Q: Which surface does this nanobody cover? The target is the plant RNA methyltransferase At5g10620: MIISLSFNPFNTKTPTHPGRKCKYSGQAVRALPLRILTVGRRRSRGVQLLVEEYKDKLKHYCTVDDIQIRSNPKNSCDVKAQVEREDMAVMQHIRSEDWVVMLDEHGSDIESKQMAELLGDAGETGSSRLLFCIGGPYGHGPQLRDRANVTIRLSSLVLNHQIALIVLLEQLYRAWTILKGQNYHH

The starting nanobody, numbered sequentially along its chain, is: EVQLVESGGGVVQPGRSLRLSCAASGFTISSNGMHWVRQAPGKGLEWIGNINAYGFEVYNPSLKSLVTISRDDSTNTLYLQMNSLRAEDTAIYYCAKSRNPYIWFGRLDNLEYWGKGTLVTVSS

Computed backbone of the complex, before any changes:
Amino acid sequence: MIISLSFNPFNTKTPTHPGRKCKYSGQAVRALPLRILTVGRRRSRGVQLLVEEYKDKLKHYCTVDDIQIRSNPKNSCDVKAQVEREDMAVMQHIRSEDWVVMLDEHGSDIESKQMAELLGDAGETGSSRLLFCIGGPYGHGPQLRDRANVTIRLSSLVLNHQIALIVLLEQLYRAWTILKGQNYHH
Amino acid sequence: EVQLVESGGGVVQPGRSLRLSCAASGFTISSNGMHWVRQAPGKGLEWIGNINAYGFEVYNPSLKSLVTISRDDSTNTLYLQMNSLRAEDTAIYYCAKSRNPYIWFGRLDNLEYWGKGTLVTVSS
């Protein structure tokens, strides 16, 4: 092996002190474009009004691309076929350069400060796009599960997918207020 | 003193699976960001993925289908499971600790402590 010790000598540093602060709070943050993919039936009127309100709030921080993938819920007996069709449609909106965050009830719980750190870290990568995926009533398909860079859960409670969208938007807005140094942790 | 010792490398046939281990000492793995990086012969370093102090696993999209990162907090050990190995997966595999325990997106310049690596050779 060619000696490559020039960049990482063994045992040269002690571990850093455990700090849990959001390192981007109060700092200038490069905003990556966000894409939110949702699978489901047409949004209820109340949900659509809230989505528009949050998108208006978010546009001051970053571009937000909201893609609705309609379930084709012919009330078919074949749930697997429906999930596969939804999965194929979702994959049409994902590019190789996307950082894909899959929201799933079996994902790891994420806190507001952690979401802010995720957004801030993404801004350090340059031209990457963040993509958040909320599945339909039968969950995500296998292609998206294989593609996702990280899987998160917004609540230990089971959330309807339209409610999960509102929660996601609220957490994204809160994350941006944290990144801009606004105290929103109420 | 911080030490990272990789093991589990060796010669394997194409199509087989292999699990690498990284034994950590001098710090608690569950309180830190832990990464896998590889370097194929004559190539640059390629980041594979990490598990941060929060426990989130984040992967390089080009390698996601081939690998799984995990850790065992009770033995202070990081793992890399590799499946369906190909000749192009021949490389020295390093584990590393990042300066920031909580980073979400792997960047090589954030890695402060590295192991010496373990060689994986995939050949028929």

A: It covers a helix and neighbouring strands. Binder CDR3 lies along the target helix from Q114 to T125, while CDR2 meets target S108 to I110 and N149 to I152. All structures and binding outcomes here are computed, not measured.

Q: What does Y to W at position 102 do?

A: Predicted affinity decreases sharply. Binder Y102, in CDR3, rests against target R20 and E117, whereas the variant cannot be placed reliably. The larger ring may not fit there. The starting design remains the incumbent, the best so far.

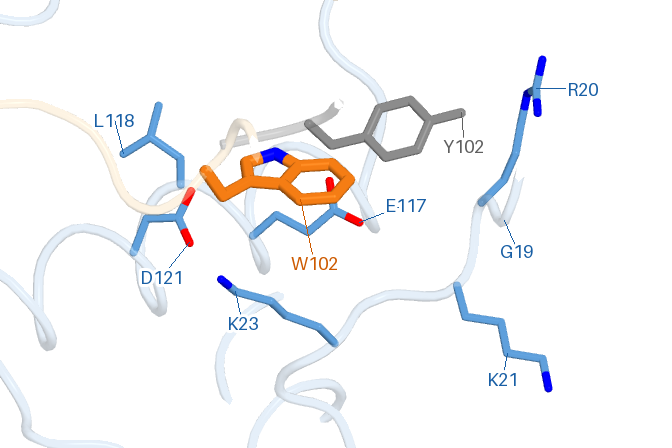
Y to W at position 102, laid onto the earlier pose near target R20 and E117, with the old side chain gray, the new one orange and target residues blue. Here and below, any dashes link polar atoms that lie close in one sampled model; the discussion ignores those that don't recur across predictions.

Q: How about E to L at 57, I to R at 103 and W to F at 104?

A: This is a better predicted binder and becomes the incumbent. In CDR3, I103 only grazes target D121, but R103 forms salt bridges with target D121 and E124. Binder F104 keeps tryptophan's packing against target Q114, E117 and L118, though not I110 or D121. Position 57 in CDR2 stays peripheral. Pairing a positive charge with the acidic helix plausibly helps, but the pose shifts and no mutation is isolated.

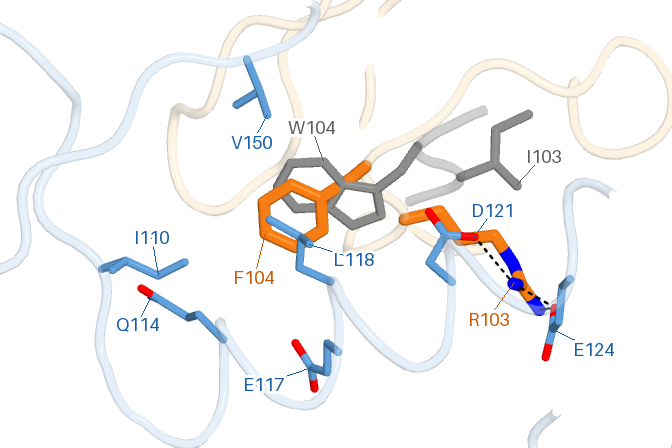
W to F at 104 and I to R at 103, with target L118, D121 and E124.

Q: And E to K at position 112?

A: Predicted affinity is essentially unchanged, so the incumbent stays. Neither side chain at this CDR3 position holds a lasting target contact, which may be why reversing the charge matters little.

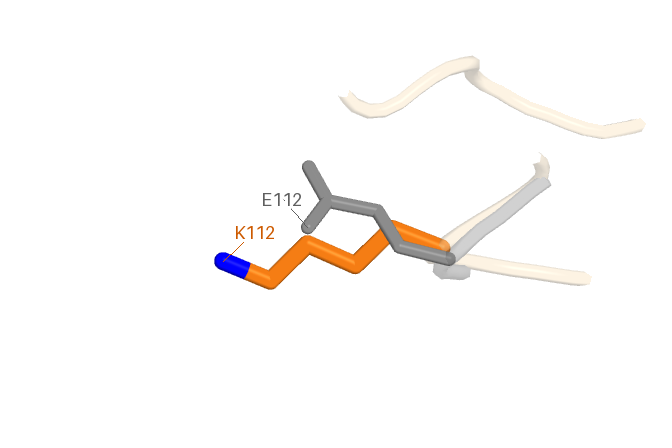
E to K at 112, with no target residue close enough to draw.

Q: What about Y to G at 59, R to S at 103 and L to D at 108?

A: Predicted affinity is about the same, and the incumbent stands. Binder position 59 hydrogen-bonds to target N149 through its backbone, which glycine also supplies. Binder S103 replaces the salt bridges with a hydrogen bond to target D121, and D108 gives up leucine's contact with target I3. Those salt bridges therefore seem dispensable, at least in this combination.

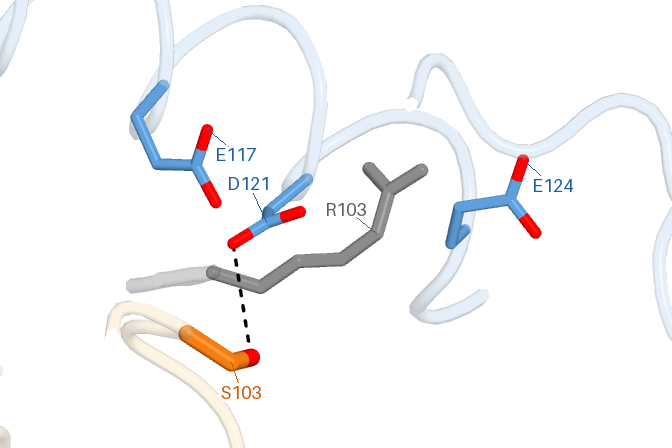
R to S at 103, beside target D121 and E124.

Q: What comes of M to I at 34, L to K at 57 and V to T at 58?

A: It is a comparable predicted binder and is not adopted. Position 34 in CDR1 has no stable target contact, and position 57 still only brushes the target. Binder T58, similar in shape to valine but polar, keeps packing against target N149 and loses V150, apparently at little cost.

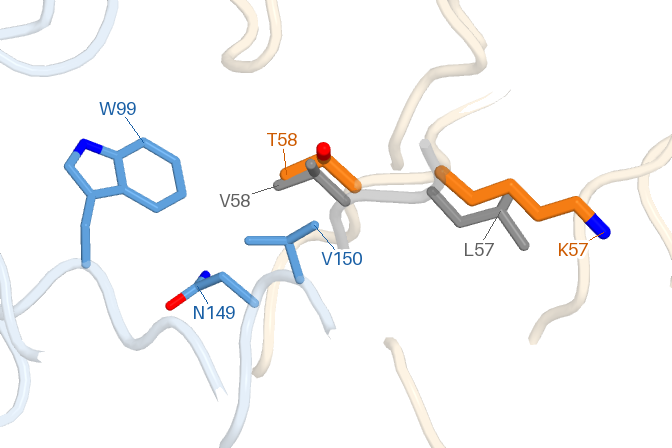
V to T at 58 and L to K at 57, near target N149 and V150.

Q: How does a trial of L to P at 57, F to I at 105 and R to S at 107 fare?

A: It is expected to be a weaker binder than the incumbent. In CDR3, I105 retains phenylalanine's packing against target W99, D121, A122 and T125, but loses a backbone hydrogen bond to D121. The short S107 drops arginine's hydrogen bond to the target E124 backbone. Proline at 57 remains peripheral but could constrain CDR2. Any of these might contribute.

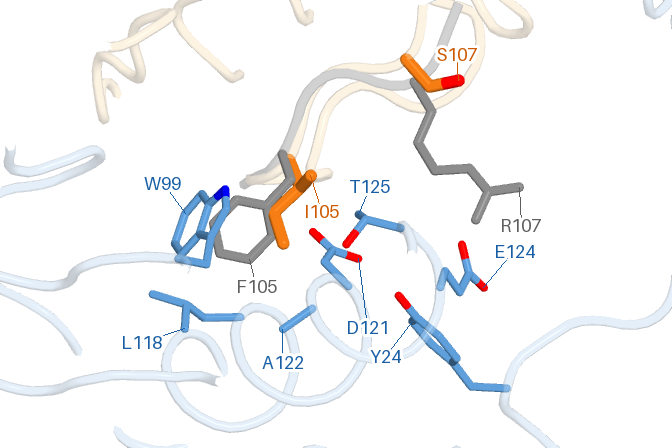
F to I at 105 and R to S at 107, with target W99, D121 and E124.

Q: And Y to L at 102, F to L at 105 and R to H at 107?

A: Predicted affinity is far lower, with no dependable pose to inspect. In the incumbent, these residues respectively graze target E117, pack around target W99 and bond to the target E124 backbone. Replacing two rings and a long polar side chain together may leave CDR3 poorly supported.

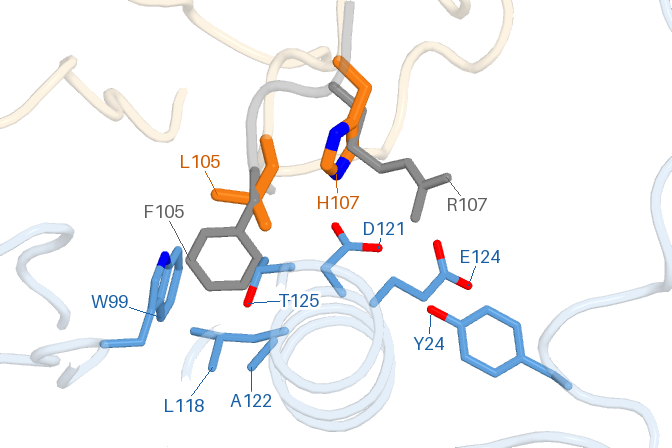
F to L at 105 and R to H at 107, near target W99, E124 and T125.

Q: What does F to L at position 56 do alone?

A: The result is a much poorer predicted binder whose placement is uncertain. Binder F56, in CDR2, spans target S108, D109, I110, Q114 and I152. Leucine is also hydrophobic, so this patch probably needs the breadth of a flat ring.

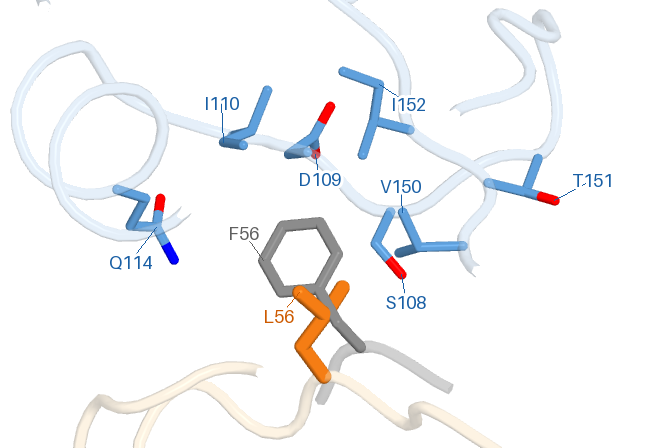
F to L at 56, with target S108, D109, I110 and I152.

Q: And F to I at position 105 alone?

A: Predicted affinity holds roughly level, and the incumbent keeps F105. Isoleucine preserves the packing against target W99, D121, A122 and T125, while the backbone hydrogen bond to D121 goes. A branched hydrophobic residue seems sufficient here, which points to P57, S107 or the combination as the cause of the earlier decrease involving I105.

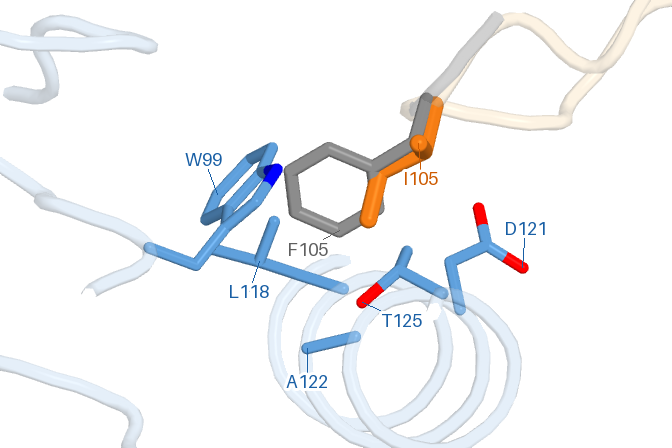
F to I at 105, among target W99, D121, A122 and T125.

Q: What about L to S at 57, F to Y at 104 and E to H at 112?

A: Predicted affinity decreases greatly, and no trustworthy pose emerges. Binder positions 57 and 112 tolerate other mutations, so suspicion falls on 104, where tyrosine adds a hydroxyl to a ring lying against target Q114, E117 and L118. This trial does not isolate it, however.

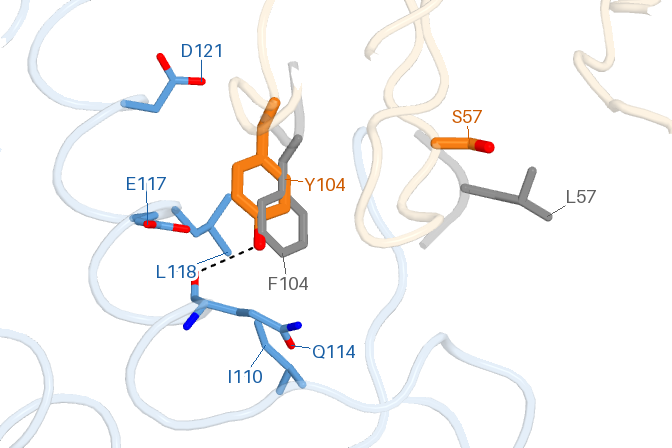
F to Y at 104 and L to S at 57, with target Q114, E117 and L118.

Q: How does F to M at position 104 compare?

A: It is expected to be a far weaker binder. Its contacts cannot be modelled with confidence, but flexible methionine presumably fails to reproduce the rigid face that F104 presents to the target helix.

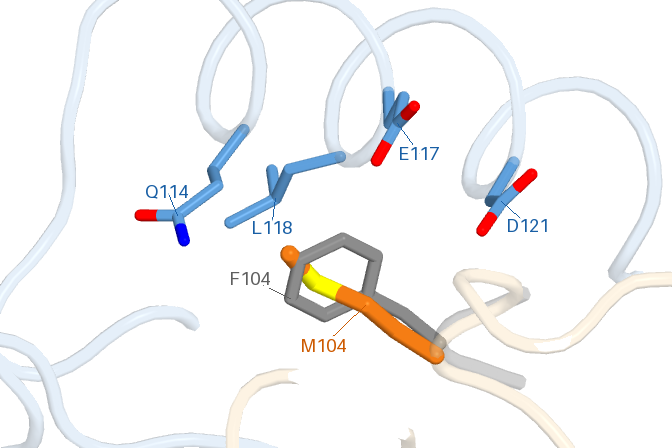
F to M at 104, beside target Q114, E117, L118 and D121.

Q: What happens with Y to F at 102, F to W at 104 and L to G at 108?

A: Predicted affinity is lower than the incumbent's. Binder W104 adds packing against target I110 and D121 and a hydrogen bond to the target Q114 backbone. Meanwhile, target D121 loses its packing with binder R103 and its bond to the F105 backbone. Binder F102 only skims the helix, and G108 loses leucine's contact with target I3. The bigger ring may displace its neighbours, though the other mutations could matter too.

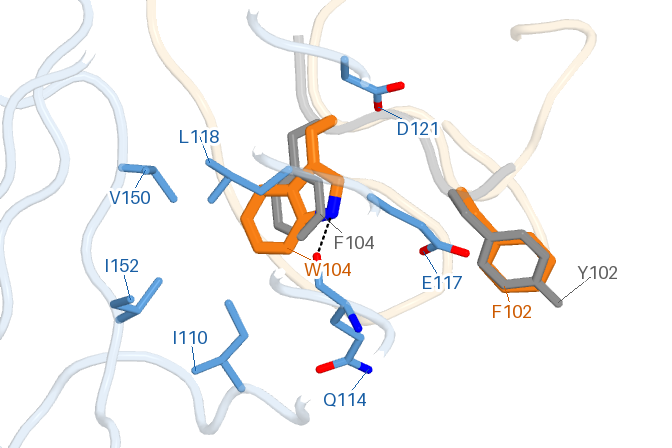
F to W at 104 and Y to F at 102, with target I110, Q114 and D121.

Q: And F to Y at 56 with F to L at 104?

A: This is a far poorer predicted binder, lacking a reliable pose. Both phenylalanines pack around target Q114 in the incumbent. One mutation adds a polar hydroxyl and the other removes a ring, so either could spoil the fit.

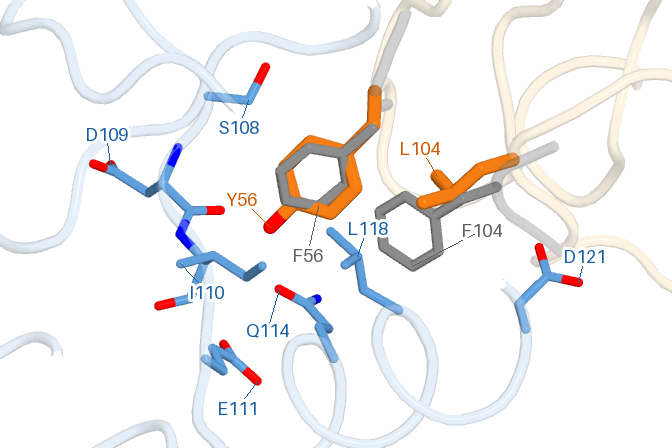
F to Y at 56 and F to L at 104, laid onto the earlier pose near target I110, Q114 and L118.

Q: What does D to G at position 109 do?

A: Predicted affinity increases, making this the incumbent. Neither residue at this CDR3 position touches the target steadily, and the shifted pose loses the bond from binder R107 to target E124, so contacts do not explain the gain. Glycine may relax the loop, or removing a negative charge may suit the acidic surface.

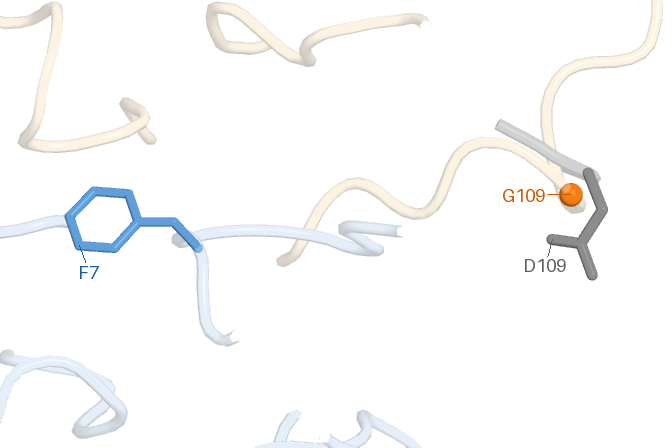
D to G at binder position 109, with target F7.

Q: How about Y to D at 54 and G to D at 106?

A: This design is expected to be a stronger binder, and both mutations are kept. In CDR2, Y54 packs against target Q114 and E117 and hydrogen-bonds to E117. D54 instead forms a salt bridge with target R20 and a hydrogen bond to Q114, which may outweigh sitting near the negative E117. Binder D106 has no persistent contact, where glycine grazes target L5. The pose also shifts, restoring binder R107's bond to target E124, so neither mutation earns sole credit.

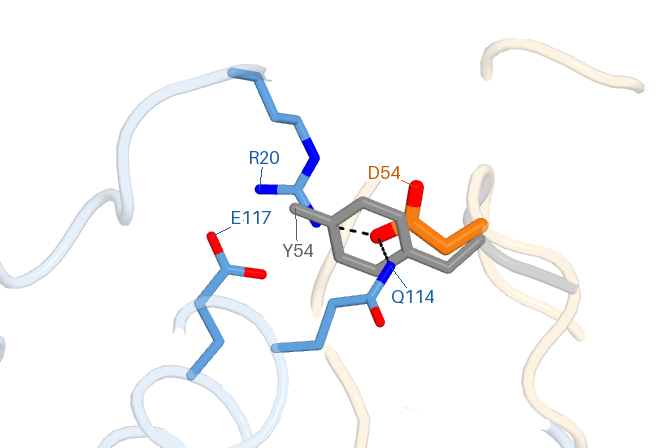
Y to D at 54, with target R20, Q114 and E117.

Q: Which design is best overall?

A: The present incumbent, whose predicted affinity is far higher than the starting design's. It carries D54, L57, R103, F104, D106 and G109: EVQLVESGGGVVQPGRSLRLSCAASGFTISSNGMHWVRQAPGKGLEWIGNINADGFLVYNPSLKSLVTISRDDSTNTLYLQMNSLRAEDTAIYYCAKSRNPYRFFDRLGNLEYWGKGTLVTVSS

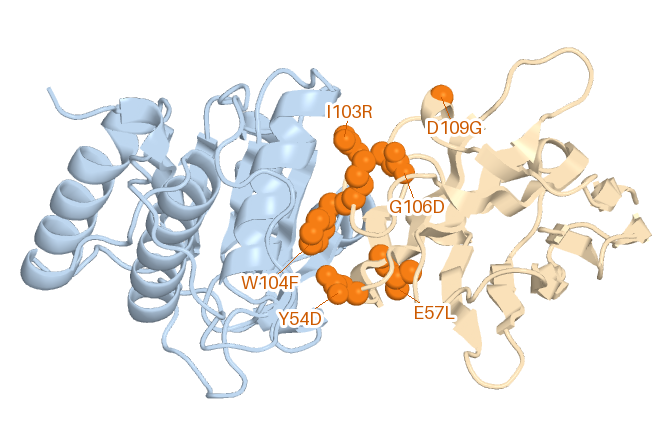
The whole final complex, target pale blue and binder pale orange, with side chains that differ from the start as orange spheres.

Q: What does this target want from a binder?

A: The predictions favor a hydrophobic core: binder F56 on the target strands around I110 and I152, binder F104 against the helix at target L118, and phenylalanine or isoleucine at 105 beside target W99. Around it, the favored design pairs binder D54 with target R20, binder R103 and R107 with target E124, and the backbone at 59 with target N149. Glycine is preferred over aspartate at binder 109.

They disfavor leucine at 56, methionine at 104 and tryptophan at 102. Tyrosine at 56 and tyrosine, leucine or tryptophan at 104 also look risky, although that evidence comes only from combined mutations.